Mutations in a nanobody modelled against a Dehalobacter STAS/SEC14 domain-containing protein

A phenylalanine in a loop marked the site addressed here, on a STAS/SEC14 domain-containing protein from Dehalobacter. Around it lay hydrophobic residues from nearby helices and strands, interspersed with polar and charged side chains. The binder was a 119-residue nanobody (VHH). All structures and binding effects described here were computed, and none was measured.

Target sequence, possibly one domain of the protein: MIYFSEKYVEIYWDEVNRAVVVIFKGYMSSEQLREAFEKTIECGLKYQAKKCLTDNRNFTTIRPDDQKWLEEVYIPKAARAGFTKIAQILPQNIIQKQVLNKLGTYTKSLIDFHYCESFEEAAAWLKKQ

Starting nanobody sequence: QVQLVESGGGLVQAGGTLKLSCAASGSIAGAFIMAWYRQAPGKQRELVASILFFNVKKYADSVKGRFTISKDNAENTLYLRMNSLKPEDTAVYYCKAIYMVDGKGYDYWGQGTQVTVSS

The predicted pose of the binder on its target:
């Protein structure tokens, strides 16, 4: 069920996997990026979601101020909204994602992140959660 | 182009502390992943710690609780604070940064800094 759709992002509720799905479609201004992430939380609240799937295959590295906002504002807000599991599909040419997943998390993050190469892999992981 | 230069290595006795720095030059805005690797003599390079998108910090089990990764975006610098060092931590330590442009990852490595932990 489509919740928010723009030329730069699509956000929908996946009833089968009970997850908010976010598909990035390329470049976003700071305003568009922050709106997309706020809409992700809104969708999660509407469906009482605990799980999110983020497709980053067309993502582009963002400005340092937006990175800081995501780390310091968005993640705590997403955790308070109920998100506990986020599967992330990484783009091609990234280092082996299985190595990243084997590392333990120490940083007091309330959200567990898993890194995947495809939608099928991300959905499979989310089902086990 | 990004260049990464590590510093802060050296000789330290077991139980000691070191702080490694990785200074970035050029436009190091918003790296998607930053990481520290190490390579001990006769061994393969291994991932030690990383900061991922959303400032998620991950550590190898062998260093968890002893090492702390951090970054200072204003100074374009990645850090690794290493406490309670053991002889097994002896290695060349490498900094890595990964950037995303149009869905493609571009990675850069530093030249490495030697850490030697004596018993």
């Amino acid at each position: 069920m489509i919740y928010f759709s723009e030329k730069y992002v699509e956000i929908y509720w996946d009833e089968v996997n009970r997850a908010v799905v976010v598909i990035f479609k390329g470049y976003m201004s700071s305003e568009q990026l922050r709106e997309a992430f706020e809409k992700t939380i809104e969708c999660g609240l509407k469906y009482q979601a605990k799980k999110c799937l983020t497709d980053n295959r067309n993502f582009t590295t963002i400005r340092p101020d937006d990175q800081k906002w995501l780390e310091e504002v968005y993640i705590p807000k997403a955790a308070r909204a109920g998100f506990t599991k986020i599967a992330q599909i990484l783009p091609q040419n990234i280092i082996q994602k299985q190595v990243l997943n084997k590392l333990g998390t120490y940083t007091k993050s309330l959200i567990d992140f898993h890194y995947c190469e495809s939608f099928e892999e991300a959905a499979a992981w989310l089902k086990k959660q | 182009q990004v260049q990464l230069v590590e510093s802060g290595g050296g000789l330290v006795q077991a139980g000691g502390t070191l702080k490694l720095s990785c200074a970035a030059s050029g436009s190091i805005a918003g790296a998607f992943i930053m990481a520290w690797y190490r390579q001990a003599p006769g061994k393969q390079r291994e991932l030690v710690a990383s900061i991922l998108f959303f400032n998620v910090k991950k550590y190898a089990d062998s260093v968890k609780g002893r090492f702390t990764i951090s970054k200072d975006n204003a100074e374009n610098t990645l850090y690794l604070r290493m406490n309670s060092l053991k002889p097994e931590d002896t290695a060349v330590y490498y900094c890595k940064a990964i950037y995303m442009v149009d869905g493609k990852g571009y990675d850069y490595w530093g030249q490495g800094t030697q850490v030697t932990v004596s018993s």

Residues were numbered sequentially along each chain, without an antibody numbering scheme, and all mutations were in the binder. In the starting model, the loop phenylalanine, target Phe59, met all three binding loops of the nanobody, through Phe32 in CDR1, Phe53 in CDR2 and the backbone of Gly103 in CDR3. Each variant was built on and compared with the template, meaning the best design up to that point.

Per the model, G105S in CDR3 probably left recognition of the target intact. The glycine had only grazed target Asn93 and Ile94, whereas the serine formed hydrogen bonds to target Asn93 and Lys97. Elsewhere, binder Lys58 reached target Tyr115, but binder Phe32 and Gly103 both lost their contacts with target Phe59. These gains and losses may have cancelled, and the starting design remained the template.

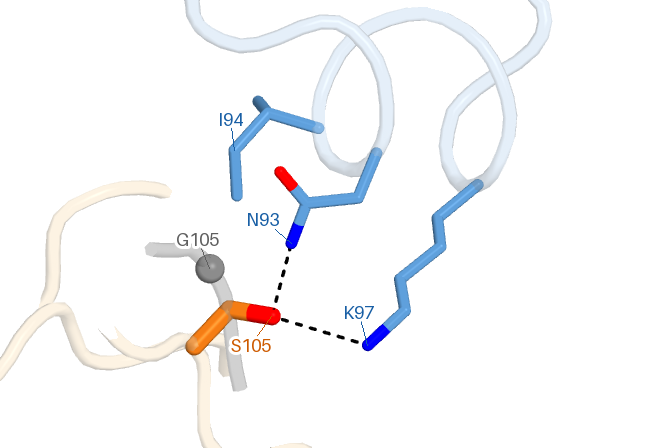
G105S beside target Asn93, Ile94 and Lys97, with the old side chain in gray, the new one in orange and target residues in blue. Here and below, any dashes link polar atoms that lie close in one sampled model; the description keeps to bonds found in a majority of the models.

With F32Y in CDR1, the complex was predicted to be more stable. The tyrosine lay against target Phe59 and Leu90, as the phenylalanine had. The new hydrogen bonds appeared elsewhere: from the backbone of binder Gly30 to that of target Ile62, from the backbone of binder Ala31 to target Gln67, and from framework Tyr37 of the binder to target Gln98. Binder Leu47 lost contact with target Val99. The added hydroxyl had no evident partner, so it may have acted indirectly, by seating CDR1 more closely. This variant became the template.

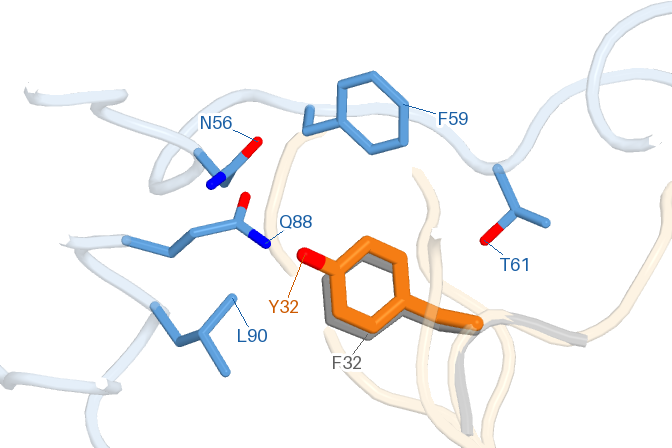
F32Y with target Asn56, Phe59, Thr61, Gln88 and Leu90.

Predicted binding by the Y32L variant trailed far behind that of the template. Leucine kept the contact with target Leu90 and added one with Ile94, but it no longer met target Phe59, and neither did binder Met-free CDR2 through Phe53. Since both aromatic residues had reached Phe59, the position appeared to need a broad, flat ring, for which a branched aliphatic chain was a poor substitute. Tyr32 was retained.

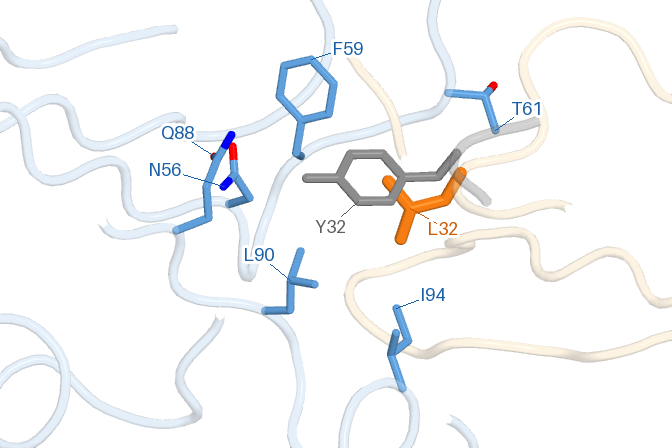
Y32L with target Phe59, Leu90, Ile94 and their neighbours.

For Y59F in CDR2, the short answer was likely weaker binding in the model. Binder Tyr59 had formed backbone hydrogen bonds with target Gly104 and Thr105 and rested against Thr107. Phenylalanine kept only the Gly104 bond and leaned on target Tyr106 instead. Binder Ala29 gained a contact with target Pro64, but the hydrogen bonds that had arrived with F32Y all disappeared. Removing the hydroxyl thus seemed to shift the interface well beyond the mutated residue, and the mutation was dropped.

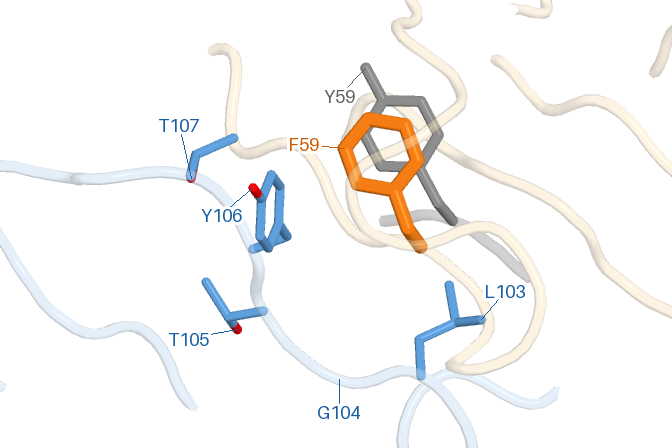
Y59F beside the target segment from Leu103 to Thr107.

According to the model, G30A in CDR1 probably impaired recognition severely. Binder Gly30 had been hydrogen-bonded to the backbone of target Ile62, and with alanine the nanobody could no longer be placed reliably. Glycine permits close approach and backbone angles that other residues resist, so even a methyl group may have obstructed this pairing. The template kept its glycine.

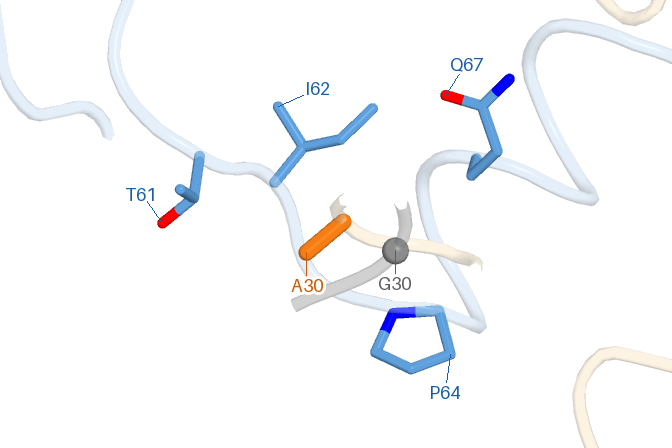
G30A with target Thr61, Ile62, Pro64 and Gln67.

On acquiring K58F in CDR2, the binder was expected to form a less stable complex. The lysine had donated a hydrogen bond to the backbone of target Leu100 while lying along target Leu100, Tyr106 and Tyr115. Phenylalanine met Leu100, Asn101 and Tyr106 but gave up the hydrogen bond and Tyr115. Binder Ile33, Phe54 and Ile98 also lost contacts, with target Leu100, Tyr74 and Gln98, respectively. In this background the ring apparently did not repay those losses, and the template was unchanged.

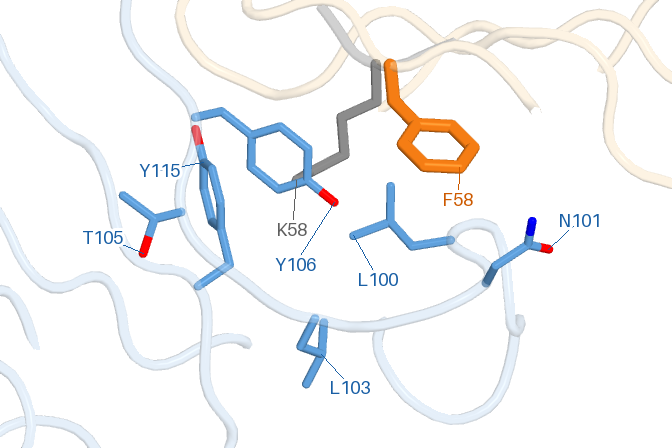
K58F with target Leu100, Asn101, Tyr106, Tyr115 and their neighbours.

Computed binding by the K58E variant fell short of the template's. Glutamate surrendered the lysine's contacts and merely brushed target Asn101. Binder Ile98 gained a contact with target Lys97, while binder Ala31, Asn73 and Met100 lost theirs with target Gln67, Glu71 and Phe59, respectively. A short carboxylate side chain cannot donate a hydrogen bond to a carbonyl and offers little nonpolar surface, which plausibly made it a poor match for this patch. It was not adopted.

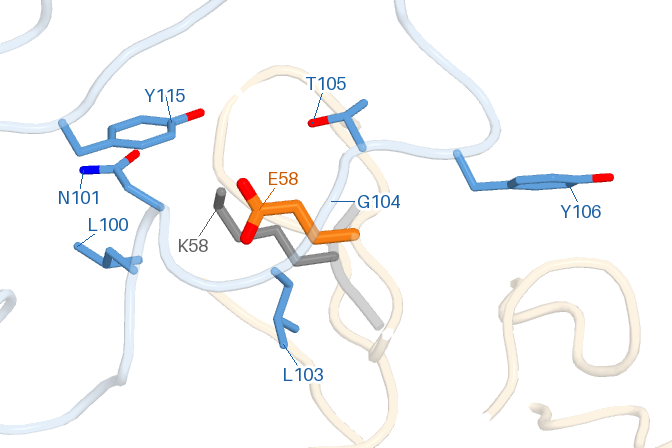
K58E with target Leu100, Asn101, Tyr106, Tyr115 and their neighbours.

In brief, N55S in CDR2 was predicted to bind far more weakly. The asparagine had rested against target Glu71, and the serine variant yielded no dependable model of the complex. That contact alone hardly explained so large an effect. Asparagine often supports tight turns, so a role in shaping CDR2 was possible, and it was kept.

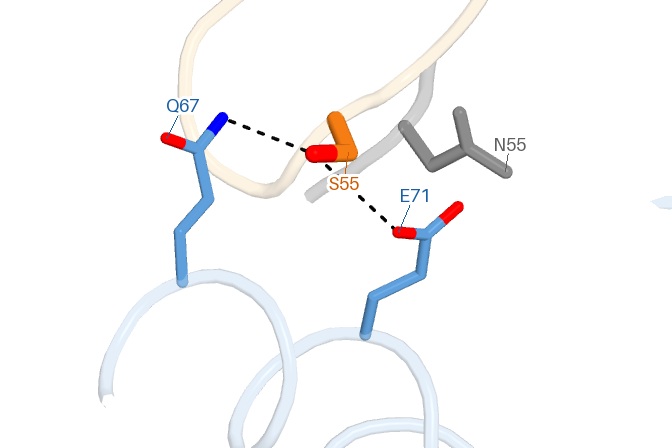
N55S with target Gln67 and Glu71.

Per the model, Y32L+I33L+K104E+G105Q, spanning CDR1 and CDR3, probably impaired recognition greatly. In the template, binder Tyr32 had engaged target Phe59 and Leu90, and Ile33 had engaged target Gln98 and Leu100. Binder Lys104 and Gly105 had only skirted the region of target Asn93. The variant found no convincing binding mode and was discarded. Y32L had been very damaging alone and could have sufficed here, leaving the effects of the other mutations unknown.

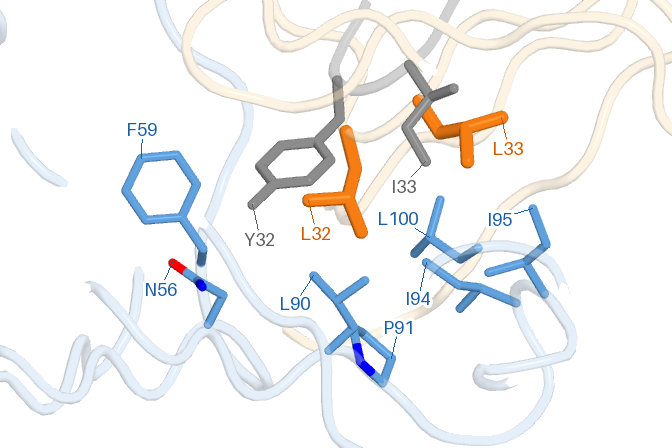
Y32L+I33L with target Phe59, Leu90, Ile94, Leu100 and their neighbours.

Given D107F in CDR3, the complex was computed to be much less stable. The aspartate had formed a salt bridge with target Lys97, whereas the phenylalanine lay against target Asn93 and Ile94. Binder Ala29, Ile33 and Leu47 picked up nonpolar contacts, but Ile33 left target Leu100, and the CDR1 backbone bonds to target Ile62 and Gln67 were lost. Extra hydrophobic contact apparently could not replace the charge pair and those bonds, so Asp107 stayed.

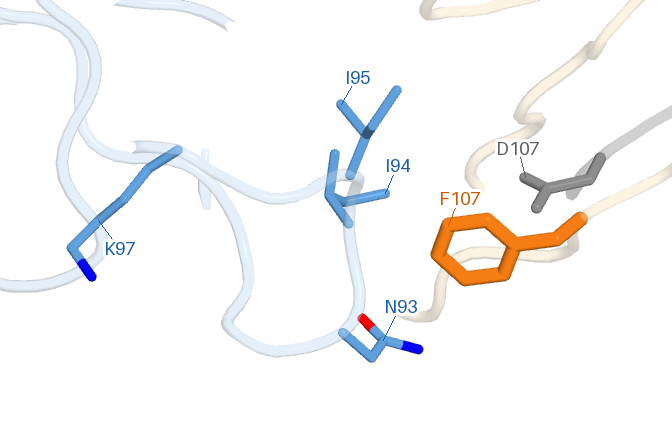
D107F with target Asn93, Ile94, Ile95 and Lys97.

Predicted binding by the L52I+F53M+K58F+D102R variant surpassed that of the template. In CDR2, Ile52 preserved the leucine's contacts with target Leu100 and Tyr115. Met53 kept target Phe59 and Leu70 but, in this model, not Ile62 or Gln67. Phe58 met target Leu100 and Tyr106, without the lysine's hydrogen bond or its contact with Tyr115. In CDR3, Arg102 retained the aspartate's backbone bond to target Thr60, added a backbone pairing with target Phe59, and extended to target Gly26 and the backbone of Lys25, where it formed a further hydrogen bond.

Binder Ile33, Leu47 and Ser50 also gained contacts with target Val99, while binder Ile33, Tyr37 and Phe54 lost those with target Leu100, Gln98 and Gln88, respectively. The arginine's added bonds offered one possible explanation, but no mutation could be credited individually. K58F had been unfavorable alone, so it was either outweighed or better accommodated here. All four mutations entered the template.

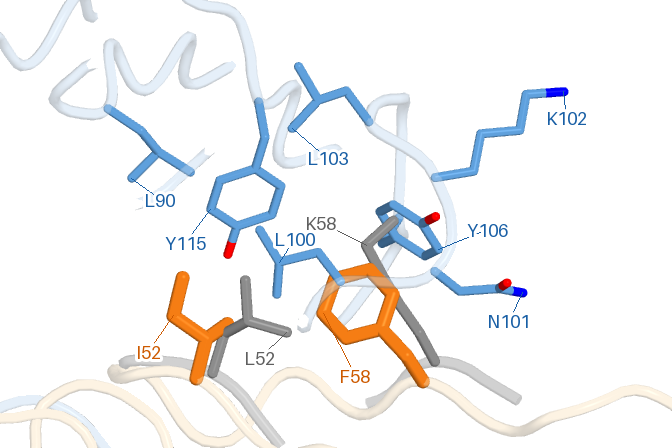
The K58F+L52I part of the variant, with target Leu100, Tyr106, Tyr115 and their neighbours.

The short answer for K57T in CDR2 was likely better binding, as modelled. Both lysine and threonine made only glancing contact with target Tyr106, but the adjacent binder Val56 now reached target Tyr115. Threonine favors an extended backbone and may have steadied this stretch, although the direct contacts did not account for the gain. K57T was carried forward into the template.

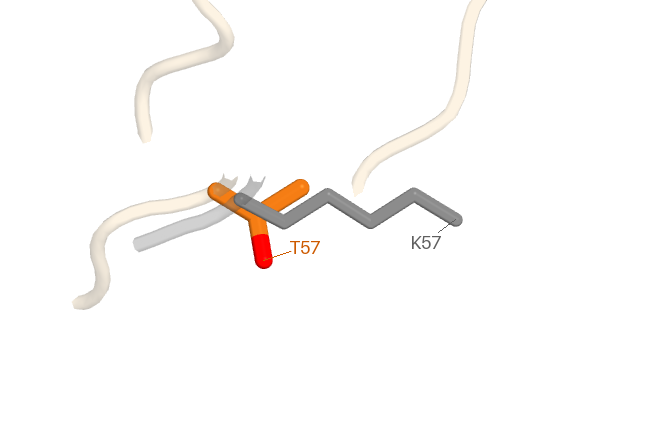
K57T, with no target residue close enough to be drawn.

In the model, V101L in CDR3 probably left recognition much as it was. Valine and leucine alike sat at the fringe of target Phe59 and Thr60, and no contact was gained or lost. The extra carbon seemed to find nothing to engage, and the template kept valine.

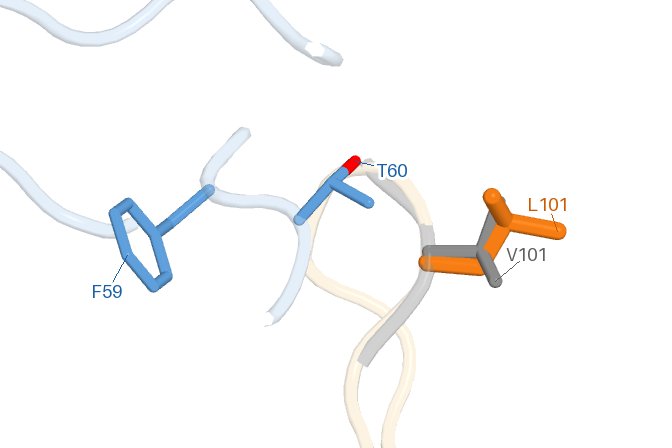
V101L with target Phe59 and Thr60.

With I28T in CDR1, the complex was expected to be less stable. Either residue was only marginally in touch with target Arg63 and Pro64, so the contacts did not explain the decline. The larger, nonpolar isoleucine may have helped to support the loop itself, and it was retained.

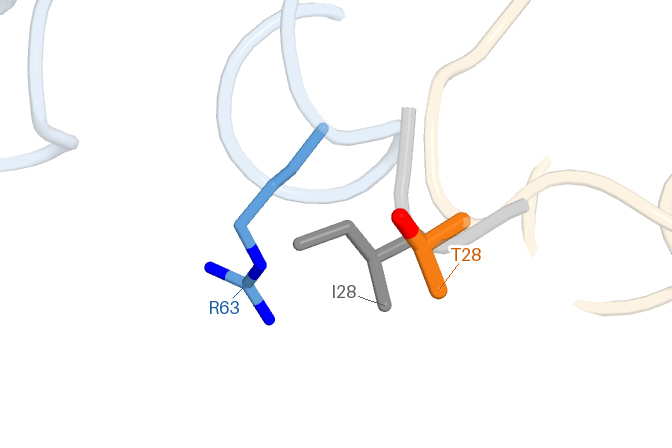
I28T with target Arg63.

Modelled binding by the G103Y variant lagged far behind that of the template. Gly103 in CDR3 had paired with the backbone of target Phe59, and the tyrosine variant could not be positioned with confidence. A bulky ring probably had no room where the two main chains ran so close together. The mutation was set aside.

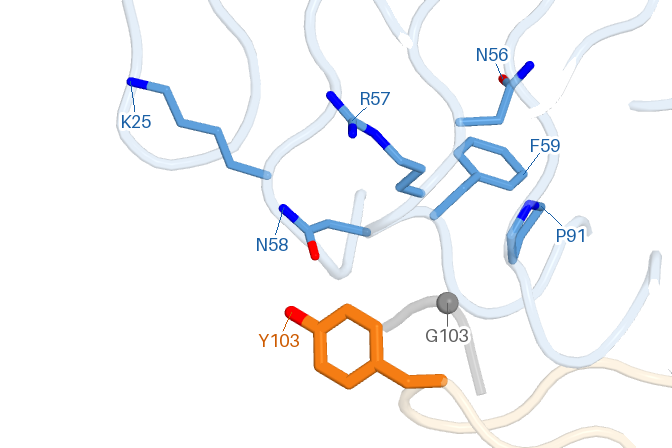
G103Y with target Lys25, Asn56, Arg57, Asn58, Phe59 and Pro91.

For I52R+F58E+R102G+K104R, the prediction in short was much worse binding. Binder Ile52 had contacted target Tyr115, and Phe58 had contacted target Leu100, Lys102 and Tyr115. Binder Arg102 had bonded through its backbone to target Phe59 and Thr60, while Lys104 had no consistent partner. No trustworthy complex emerged. Two new charges on a largely nonpolar patch were a plausible cause, in line with K58E, but the individual effects could not be separated. None of these mutations was kept.

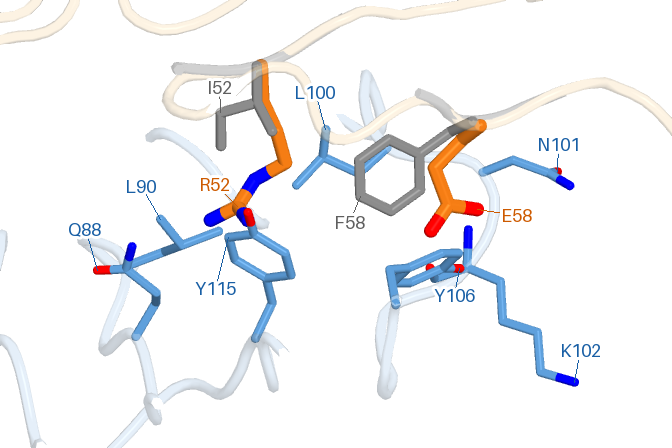
The F58E+I52R part of the variant, laid onto the template's pose, with target Leu90, Leu100, Lys102, Tyr115 and their neighbours.

Per the model, F54R in CDR2 probably impaired recognition severely. The phenylalanine had nestled among target Leu70, Ile75 and Phe113, and with arginine the docking became uncertain. Burying a charged group among these hydrophobic side chains would probably have been costly, and Phe54 was retained.

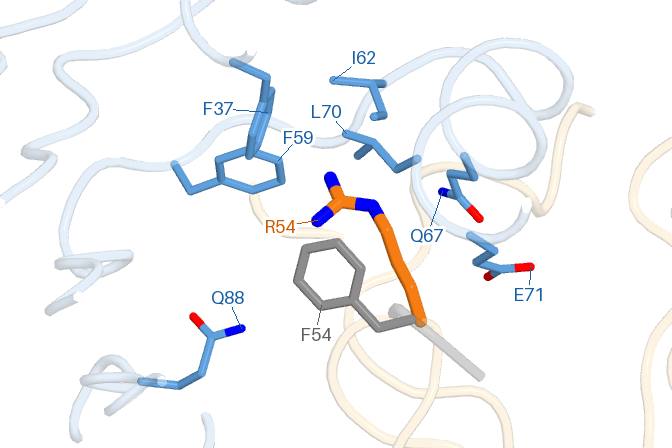
F54R, laid onto the template's pose, with target Phe37, Leu70, Glu71, Gln88 and their neighbours.

The best design overall was the template reached with K57T, which differed from the start by F32Y+L52I+F53M+K57T+K58F+D102R. It was predicted to bind far better than the starting nanobody, and its interface was modelled with confidence.

Final nanobody sequence: QVQLVESGGGLVQAGGTLKLSCAASGSIAGAYIMAWYRQAPGKQRELVASIIMFNVTFYADSVKGRFTISKDNAENTLYLRMNSLKPEDTAVYYCKAIYMVRGKGYDYWGQGTQVTVSS

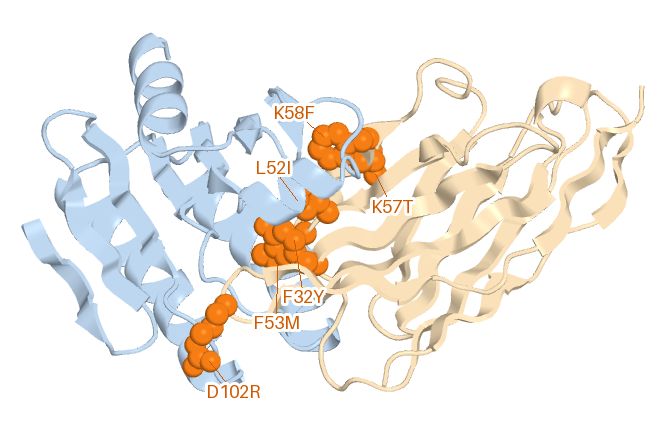
The whole final complex, with the target in pale blue, the binder in pale orange and side chains that differ from the start as orange spheres.

Taken together, the predictions favored a binder that paired its backbone with the target loop from Phe59 to Ile62 and covered the hydrophobic surface beside it. The pairing came from binder Gly30, Met100, Arg102 and Gly103, with glycine preferred at 30 and 103. Target Phe59 and Leu90 called for an aromatic residue at binder position 32, tyrosine being the best tried. Position 54 suited a hydrophobic ring against target Leu70, Ile75 and Phe113, and position 107 an acidic partner for target Lys97. Binder Ile52, Met53, Val56 and Phe58 completed the nonpolar face, although the mutations at 52, 53, 58 and 102 were supported only as a set. The models also preferred binder Ile28, Asn55, Thr57 and Tyr59, for less evident reasons, and tolerated modest changes at 101 and 105. They disfavored side chains at the two backbone-pairing glycines, leucine at 32, arginine at 54, glutamate at 58, and trading the salt bridge for hydrophobic bulk.